User: The target is a rhodanese domain-containing protein from Oceanidesulfovibrio, possibly just one domain of it: MNEKTQQFVETMKKNAANLQAPDYYGEFGETLDKPSHQPDVERTPPRTLKPLLDDTVVIDVQESGSEKVKGAVSVNPKNYDWLIGQKQENHYVVVDDQPGESRAEVVAQHMISRNFPFVTILEGGISAWKDAGFATEAR

The starting design is a 72-residue minibinder: SEEEEEAYRKLEALLSRFERFGPYLSKNRVEYWLVKYFEEFADKMSRKQKRRFIRILRRFMPEYEYLIALLQ

Here is the predicted structure of the unmutated complex.
């Protein structure tokens, strides 16, 4: 796990320890009207992500998978508390197990709406990563 | 000042990220963010930061010479 991912996890632990309600309830409790014309988030193929892993926070949004990209951090894909206080300038790649990366798309679009400029989606998700022969670890 | 130091650190981090990770984003997304950061930081940049920002603009947005002129 690289240093940026370690700091990400530390921030998640700090958020989980916070007993006060966040001021951002409106952002999570509101139905957001998003334009249907927003472009899909860029995809990063496994062979492109592999050499970038040392400087990428890989966000695992699987609900029930047994394996994740080695060094990835698993987050709740239905709640964005884990995003509070995270460094917007870091590079993020979101990984799911759904056809067409549909869950990763929802999460990545939310991160971009929170002014995270460097967010892409692993093309083909965890299955493509494993098919390319790249390392996984237990979730 | 503390405000100037924080703005400097944020801009340096963002510029480093664009140099490494900008090529993996669509042109439209890179342009959106660089224009947004120009608007946020243009009056807070040192001369050194302006030169670095201009190099990045020329790399990713070479048709935007008017932004470059505003930083000179």
């Amino acid at each position: 796990m690289n240093e940026k991912t370690q700091q990400f996890v530390e921030t998640m632990k700090k958020n989980a320890a916070n007993l006060q309600a966040p001021d951002y309830y409106g952002e999570f409790g509101e139905t957001l009207d998003k334009p249907s014309h927003q472009p899909d988030v860029e995809r990063t193929p496994p062979r492109t992500l592999k050499p970038l892993l040392d400087d990428t926070v890989v966000i695992d949004v699987q609900e029930s998978g047994s394996e994740k990209v080695k060094g990835a951090v698993s987050v709740n894909p239905k709640n964005y508390d884990w995003l509070i206080g995270q460094k917007q300038e870091n590079h993020y790649v979101v990984v799911d197990d759904q056809p067409g990366e549909s869950r990763a798309e929802v999460v990545a679009q939310h991160m971009i709406s929170r002014n995270f400029p460097f967010v892409t989606i692993l093309e083909g998700g965890i299955s493509a990563w494993k098919d390319a022969g790249f390392a996984t670890e237990a979730r | 000042s503390e405000e100037e130091e924080e703005a400097y650190r944020k801009l340096e981090a963002l510029l480093s990220r664009f140099e490494r990770f900008g090529p993996y984003l669509s042109k439209n997304r890179v342009e959106y963010w660089l224009v947004k950061y120009f608007e946020e930081f243009a009056d807070k940049m040192s001369r050194k930061q302006k030169r670095r920002f201009i190099r990045i603009l020329r790399r990713f947005m070479p048709e935007y010479e008017y932004l470059i002129a505003l930083l000179q």

How does it sit on the target?

Advisor: It uses its first two helices and the loop between them. On helix 1, A13 and L14 rest against target E89, while R17 and R20 form salt bridges with target D55. Binder F21 and Y24 cover the target patch around T48, L52 and H91, and binder F18 and L25 meet target F118. S26 in the loop hydrogen bonds to target E42. On helix 2, R29 reaches target E42, I112, P117 and V119, and W33 lies against target N115 and P117.

All structures and outcomes here are predicted, not measured, and real binding may differ.

User: What happens with R to D at position 17 and R to K at position 29?

Advisor: Computed binding goes down sharply, and the variant has no reliable placement. D17 would put a negative charge beside target D55, the former partner of R17. K29 stays positive but lacks the branched guanidinium group that probably lets arginine bridge target E42 and the backbone of P117 and V119. Either replacement could be responsible.

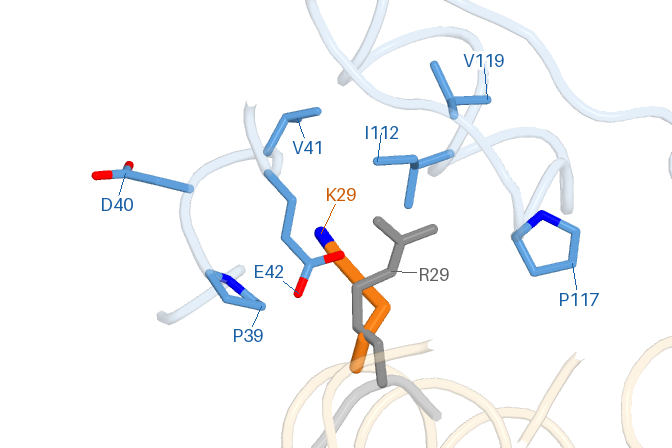
R to K at position 29, with the old side chain gray, the new one orange, and target residues including E42, P117 and V119 blue. Only one of the repeated predictions is pictured each time, with dashes for its possible hydrogen bonds; some don't hold up in repeat predictions, and the text doesn't count them.

User: And W to Q at position 33 with K to E at position 36?

Advisor: The pair is expected to hurt badly, leaving no trustworthy complex. Both sit on helix 2, where W33 covers target N115 and P117 and K36 only grazes N115. Aromatic rings stack well on proline, so losing the ring is a plausible cause, though the charge reversal may contribute.

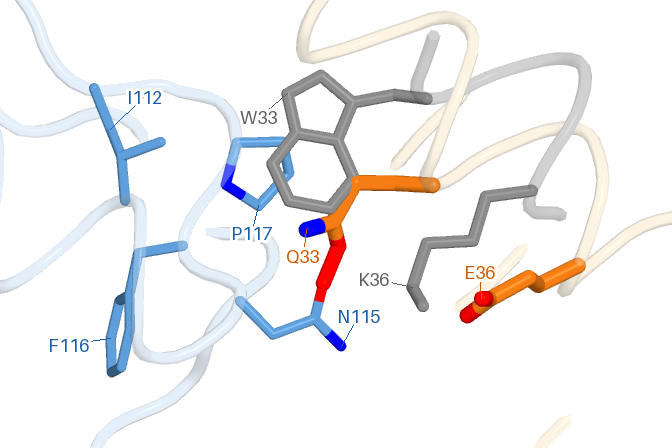
W to Q at position 33 and K to E at position 36, near target N115 and P117.

User: What about F to Y at position 18 and F to A at position 21?

Advisor: This variant ranks far worse, and its position on the target is uncertain. Alanine removes the ring lying against target L52, D55 and H91, while tyrosine adds a polar hydroxyl near target F118. Both could weaken the nonpolar contact along helix 1.

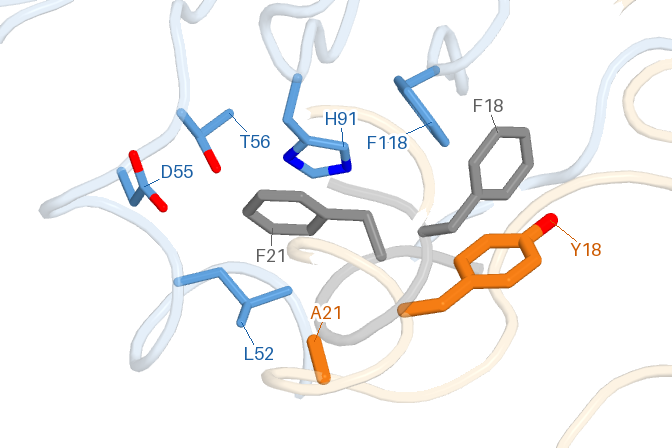
F to Y at position 18 and F to A at position 21, overlaid on the earlier pose near target L52, H91 and F118.

User: How does Y to K at position 37 fare?

Advisor: It is predicted to destabilize the complex severely, with no dependable pose. Y37, on helix 2, only brushes target N115 and P117, so its contacts do not explain so large an effect. The ring may support the binder's own fold, or a charge may be unwelcome here.

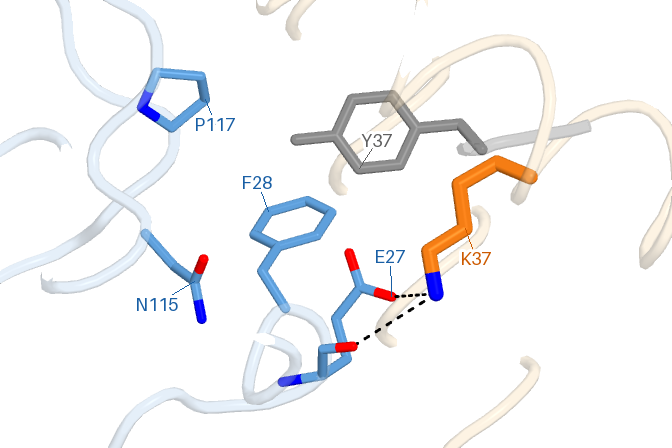
Y to K at position 37, with target E27, F28, N115 and P117.

User: What follows from F to K at position 21 and R to H at position 29?

Advisor: Computed binding falls steeply, and no clear docking emerges. Lysine puts a charge where F21 meets target L52 and H91. Histidine is shorter than arginine and mostly neutral, so it is unlikely to keep the salt bridge to target E42. The two effects cannot be separated.

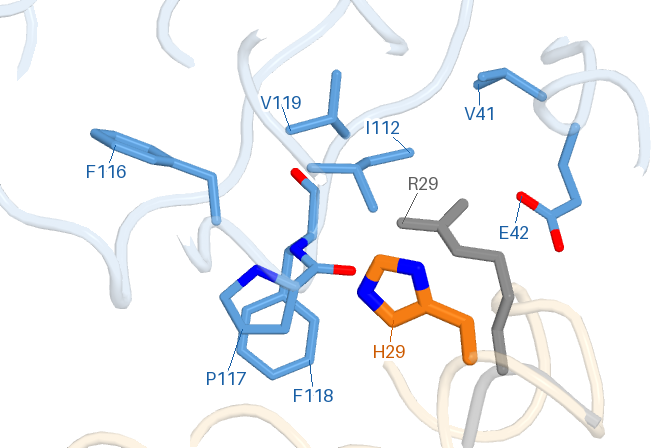
R to H at position 29, overlaid on the earlier pose beside target E42, I112 and P117.

User: And K to R at position 10 with W to F at position 33?

Advisor: This variant ranks better and replaces the start as the best design so far. F33 keeps the contacts with target N115 and P117 and adds I112, suggesting that the smaller ring fits this patch more closely. On helix 1, R10 lightly meets target Q88, whereas K10 has no steady partner. Binder R29 loses some packing against target E42 but keeps the salt bridge. The credit belongs to the pair.

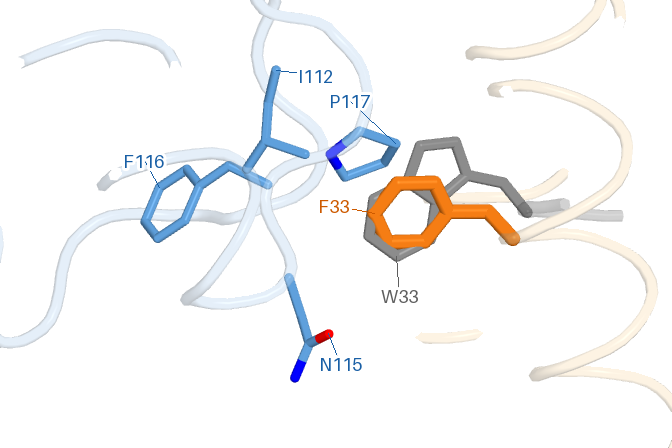
W to F at position 33, among target I112, N115, F116 and P117.

User: What does R to G at position 17 do?

Advisor: Computed binding goes up, and the replacement is carried forward. R17 pairs with target D55 and lies against E89 and F118, but it also sits near the positive target K4. Glycine merely grazes F118, and neighboring contacts go too, including the salt bridge from binder R20 to target D54. Relief of charge repulsion or crowding may outweigh those losses. The earlier aspartate also removes the positive charge, but it adds a negative one and comes with a second replacement.

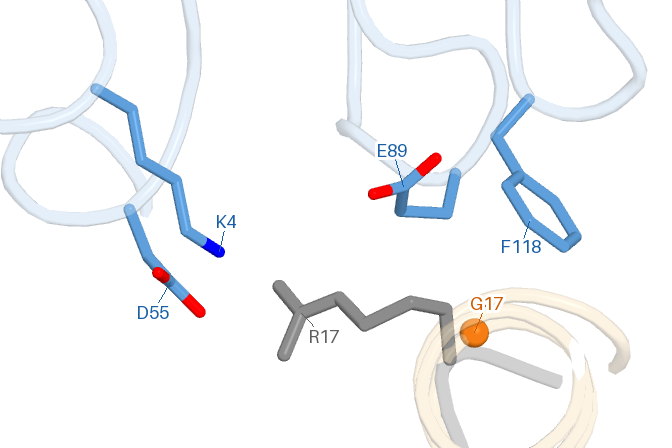
R to G at position 17, with target K4, D55, E89 and F118.

User: How about F to I at position 18 and R to Y at position 20?

Advisor: Together they are expected to hurt a great deal. I18 still meets target F118, while Y20 trades the salt bridge to target D55 for contact with L52. Binder F21 and S26 even gain packing. The lost charge pair or the lost aromatic ring at position 18 may matter more than these additions.

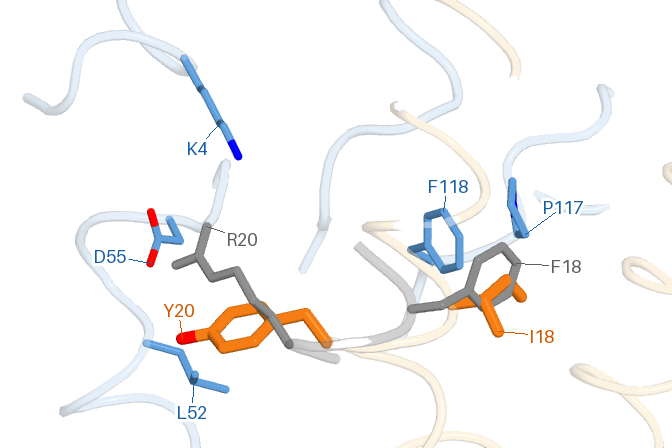
F to I at position 18 and R to Y at position 20, near target L52, D55 and F118.

User: And F to V at position 21 with S to Y at position 26?

Advisor: The variant ranks far worse and cannot be placed with confidence. Valine has less reach toward target H91 and suits helices less well. In the loop, the small S26 hydrogen bonds to target E42, an arrangement that bulky tyrosine may disrupt. Either could account for the drop.

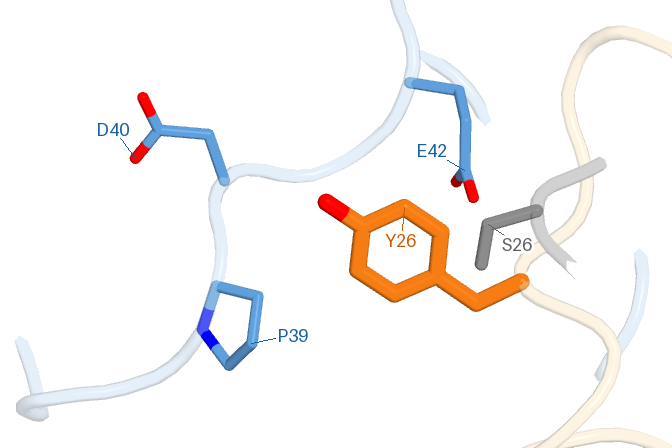
S to Y at position 26, overlaid on the earlier pose near target P39, D40 and E42.

User: What about F to N at position 21 and S to H at position 26?

Advisor: Computed binding goes down, though less than with the previous pair. N21 touches target H91 and F118. H26 keeps the backbone hydrogen bond to target E42 and adds contact with P39 and a bond to the D40 backbone, but serine's other bond to E42 disappears. The new contacts may not repay that loss, or the loss of the F21 ring.

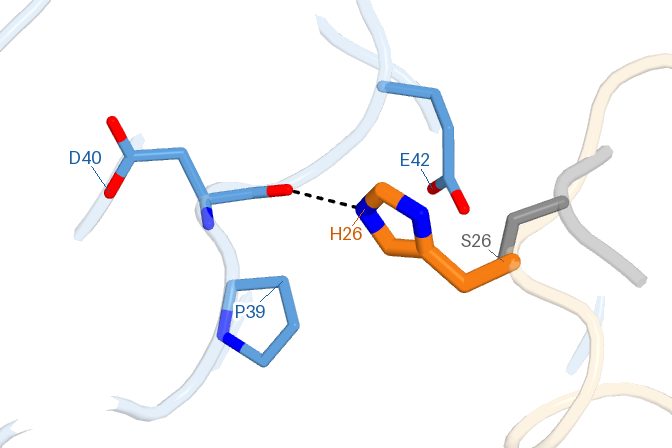
S to H at position 26, beside target P39, D40 and E42.

User: How does K to L at position 36 fare?

Advisor: It ranks about the same, so the best design so far stays as it is. Both side chains rest against target N115, which suggests that this contact does not need lysine's charge.

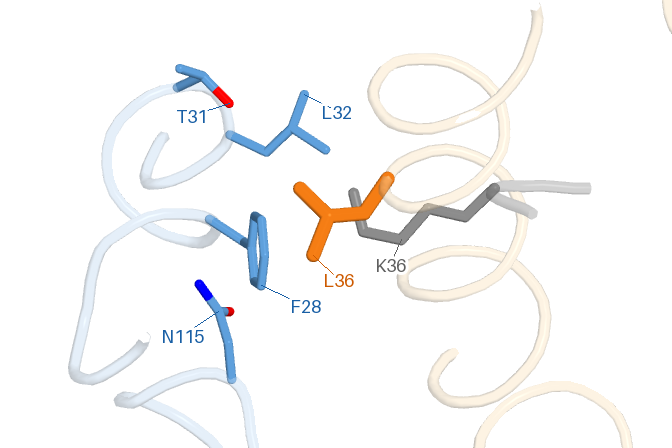
K to L at position 36, with target F28, T31, L32 and N115.

User: What happens with Y to E at position 24 and R to L at position 29?

Advisor: They are predicted to destabilize the complex greatly, and no credible pose remains. Leucine might still suit target I112, but its side chain cannot pair with E42 or hydrogen bond to the target backbone. Binder Y24 only skims target E42 and T48, yet a glutamate there could repel E42, so both replacements are suspect.

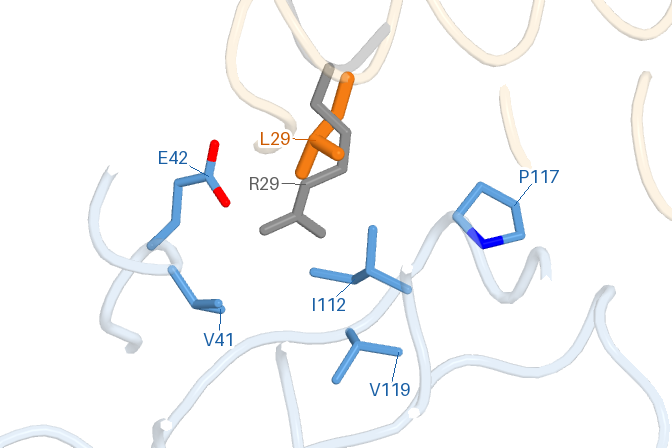
R to L at position 29, overlaid on the earlier pose near target E42, I112 and V119.

User: And L to M at position 25?

Advisor: It is expected to hurt. This loop residue keeps its contact with target F118 and adds P117, but binder R29 loses its hydrogen bonds to the backbone of target P117 and V119. The longer methionine seems to shift the fit, gaining nonpolar contact at the expense of precisely aimed polar bonds.

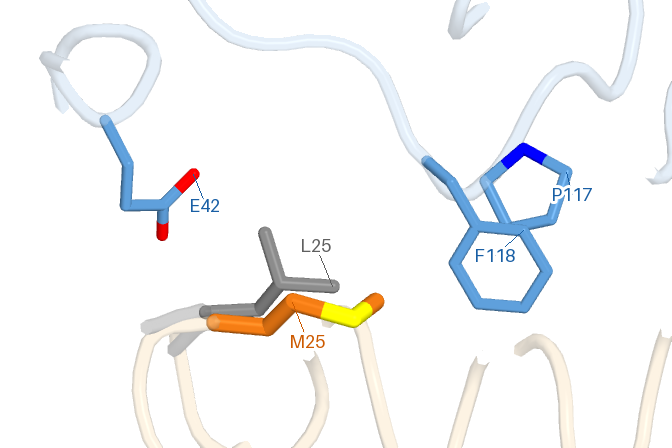
L to M at position 25, with the old binder overlaid on the new pose near target E42, P117 and F118.

User: What about Y to L at position 24 and K to L at position 36?

Advisor: The pair is predicted to stabilize the complex and gives the new best design so far. L24 keeps light contact with target E42 and T48 and also brushes L52 and H91, while L36 stays against target N115. Since L36 alone makes little difference, L24 probably drives the gain, perhaps through a better nonpolar fit or a steadier end to helix 1.

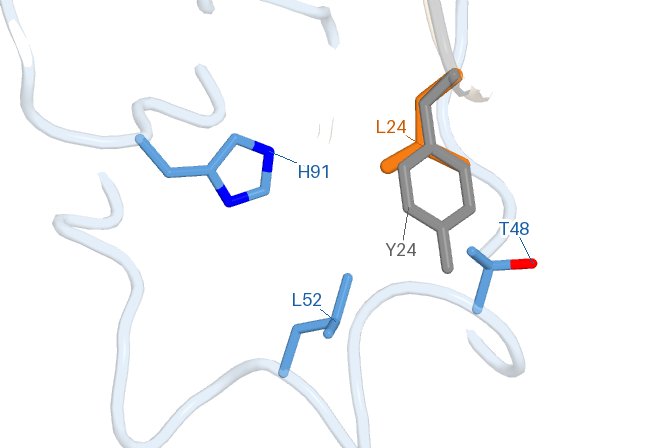
Y to L at position 24, facing target T48, L52 and H91.

User: How do R to K at position 20 and R to P at position 29 fare?

Advisor: Computed binding drops heavily, with no settled placement. Lysine could in principle still pair with target D55. Proline cannot make the polar links from R29 to target E42, P117 and V119, and may distort helix 2. It is the likelier cause, though this variant does not isolate it.

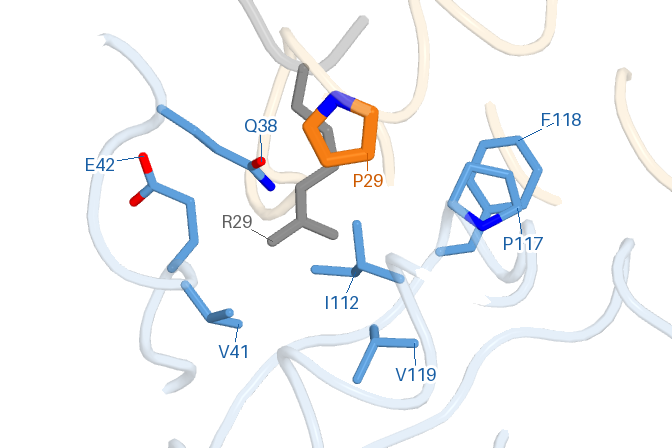
R to P at position 29, near target E42, I112, P117 and V119.

User: What does F to Y at position 33 do?

Advisor: It ranks far worse. F33 nestles among target I112, N115, F116 and P117, whereas Y33 retains only P117. Binder L36 and Y37 also lose their contacts with target N115 and P117. The added hydroxyl probably lacks room or a bonding partner, pushing this stretch of helix 2 away.

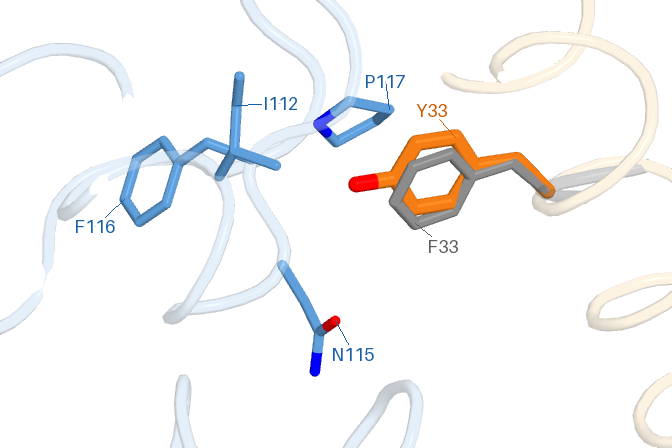
F to Y at position 33, with the old binder overlaid on the new pose near target I112, N115, F116 and P117.

User: And L to Y at position 25 with F to K at position 33?

Advisor: This pair is expected to hurt considerably. Y25 extends beyond target F118 to E42, V119 and T120, and hydrogen bonds to the V119 backbone. K33 bonds to the backbone of target P117 but gives up I112, N115 and F116, and binder L36 loses target N115. Uncovering that patch may outweigh the new bonds, although tyrosine could also be at fault.

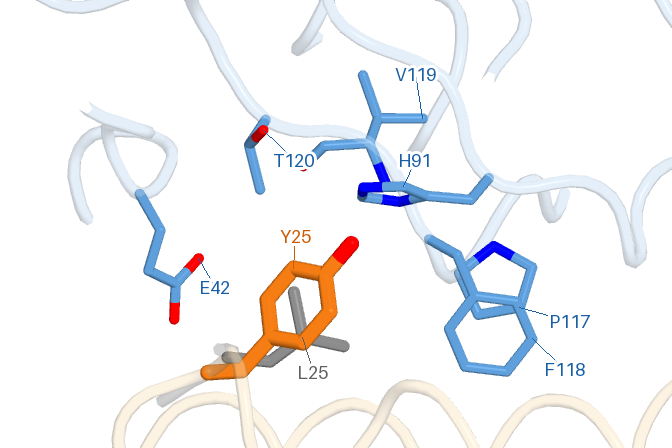
L to Y at position 25, among target E42, F118, V119 and T120.

User: Which design ranks best overall?

Advisor: The one combining K to R at position 10, R to G at position 17, Y to L at position 24, W to F at position 33 and K to L at position 36. It ranks far better than the start and has a confidently predicted interface, in which binder R10 hydrogen bonds to target Q88.

Its sequence is: SEEEEEAYRRLEALLSGFERFGPLLSKNRVEYFLVLYFEEFADKMSRKQKRRFIRILRRFMPEYEYLIALLQ

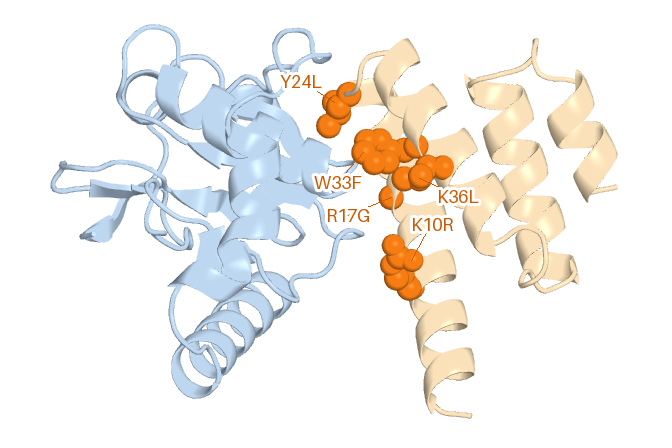
The final complex, with the target pale blue, the binder pale orange, and side chains that differ from the start as orange spheres.

User: What does this target want from a binder?

Advisor: The predictions favor a closely fitted nonpolar surface anchored by polar bonds. On the binder, that means phenylalanine at position 33 against target I112 and N115 through P117, tyrosine nearby at position 37, and leucine at position 25 against target F118. They also favor keeping S26 and R29 at target E42, R20 at target D55, and the rings of F18 and F21, although those residues are only ever replaced in pairs. Glycine is preferred over arginine at position 17, leucine appears to suit position 24, and position 36 accepts lysine or leucine.

They disfavor polar groups at position 33, lysine at position 37, and changes that cost R29 its bonds to the target backbone. Added contacts alone are a poor guide, since several variants gain them while computed binding goes down.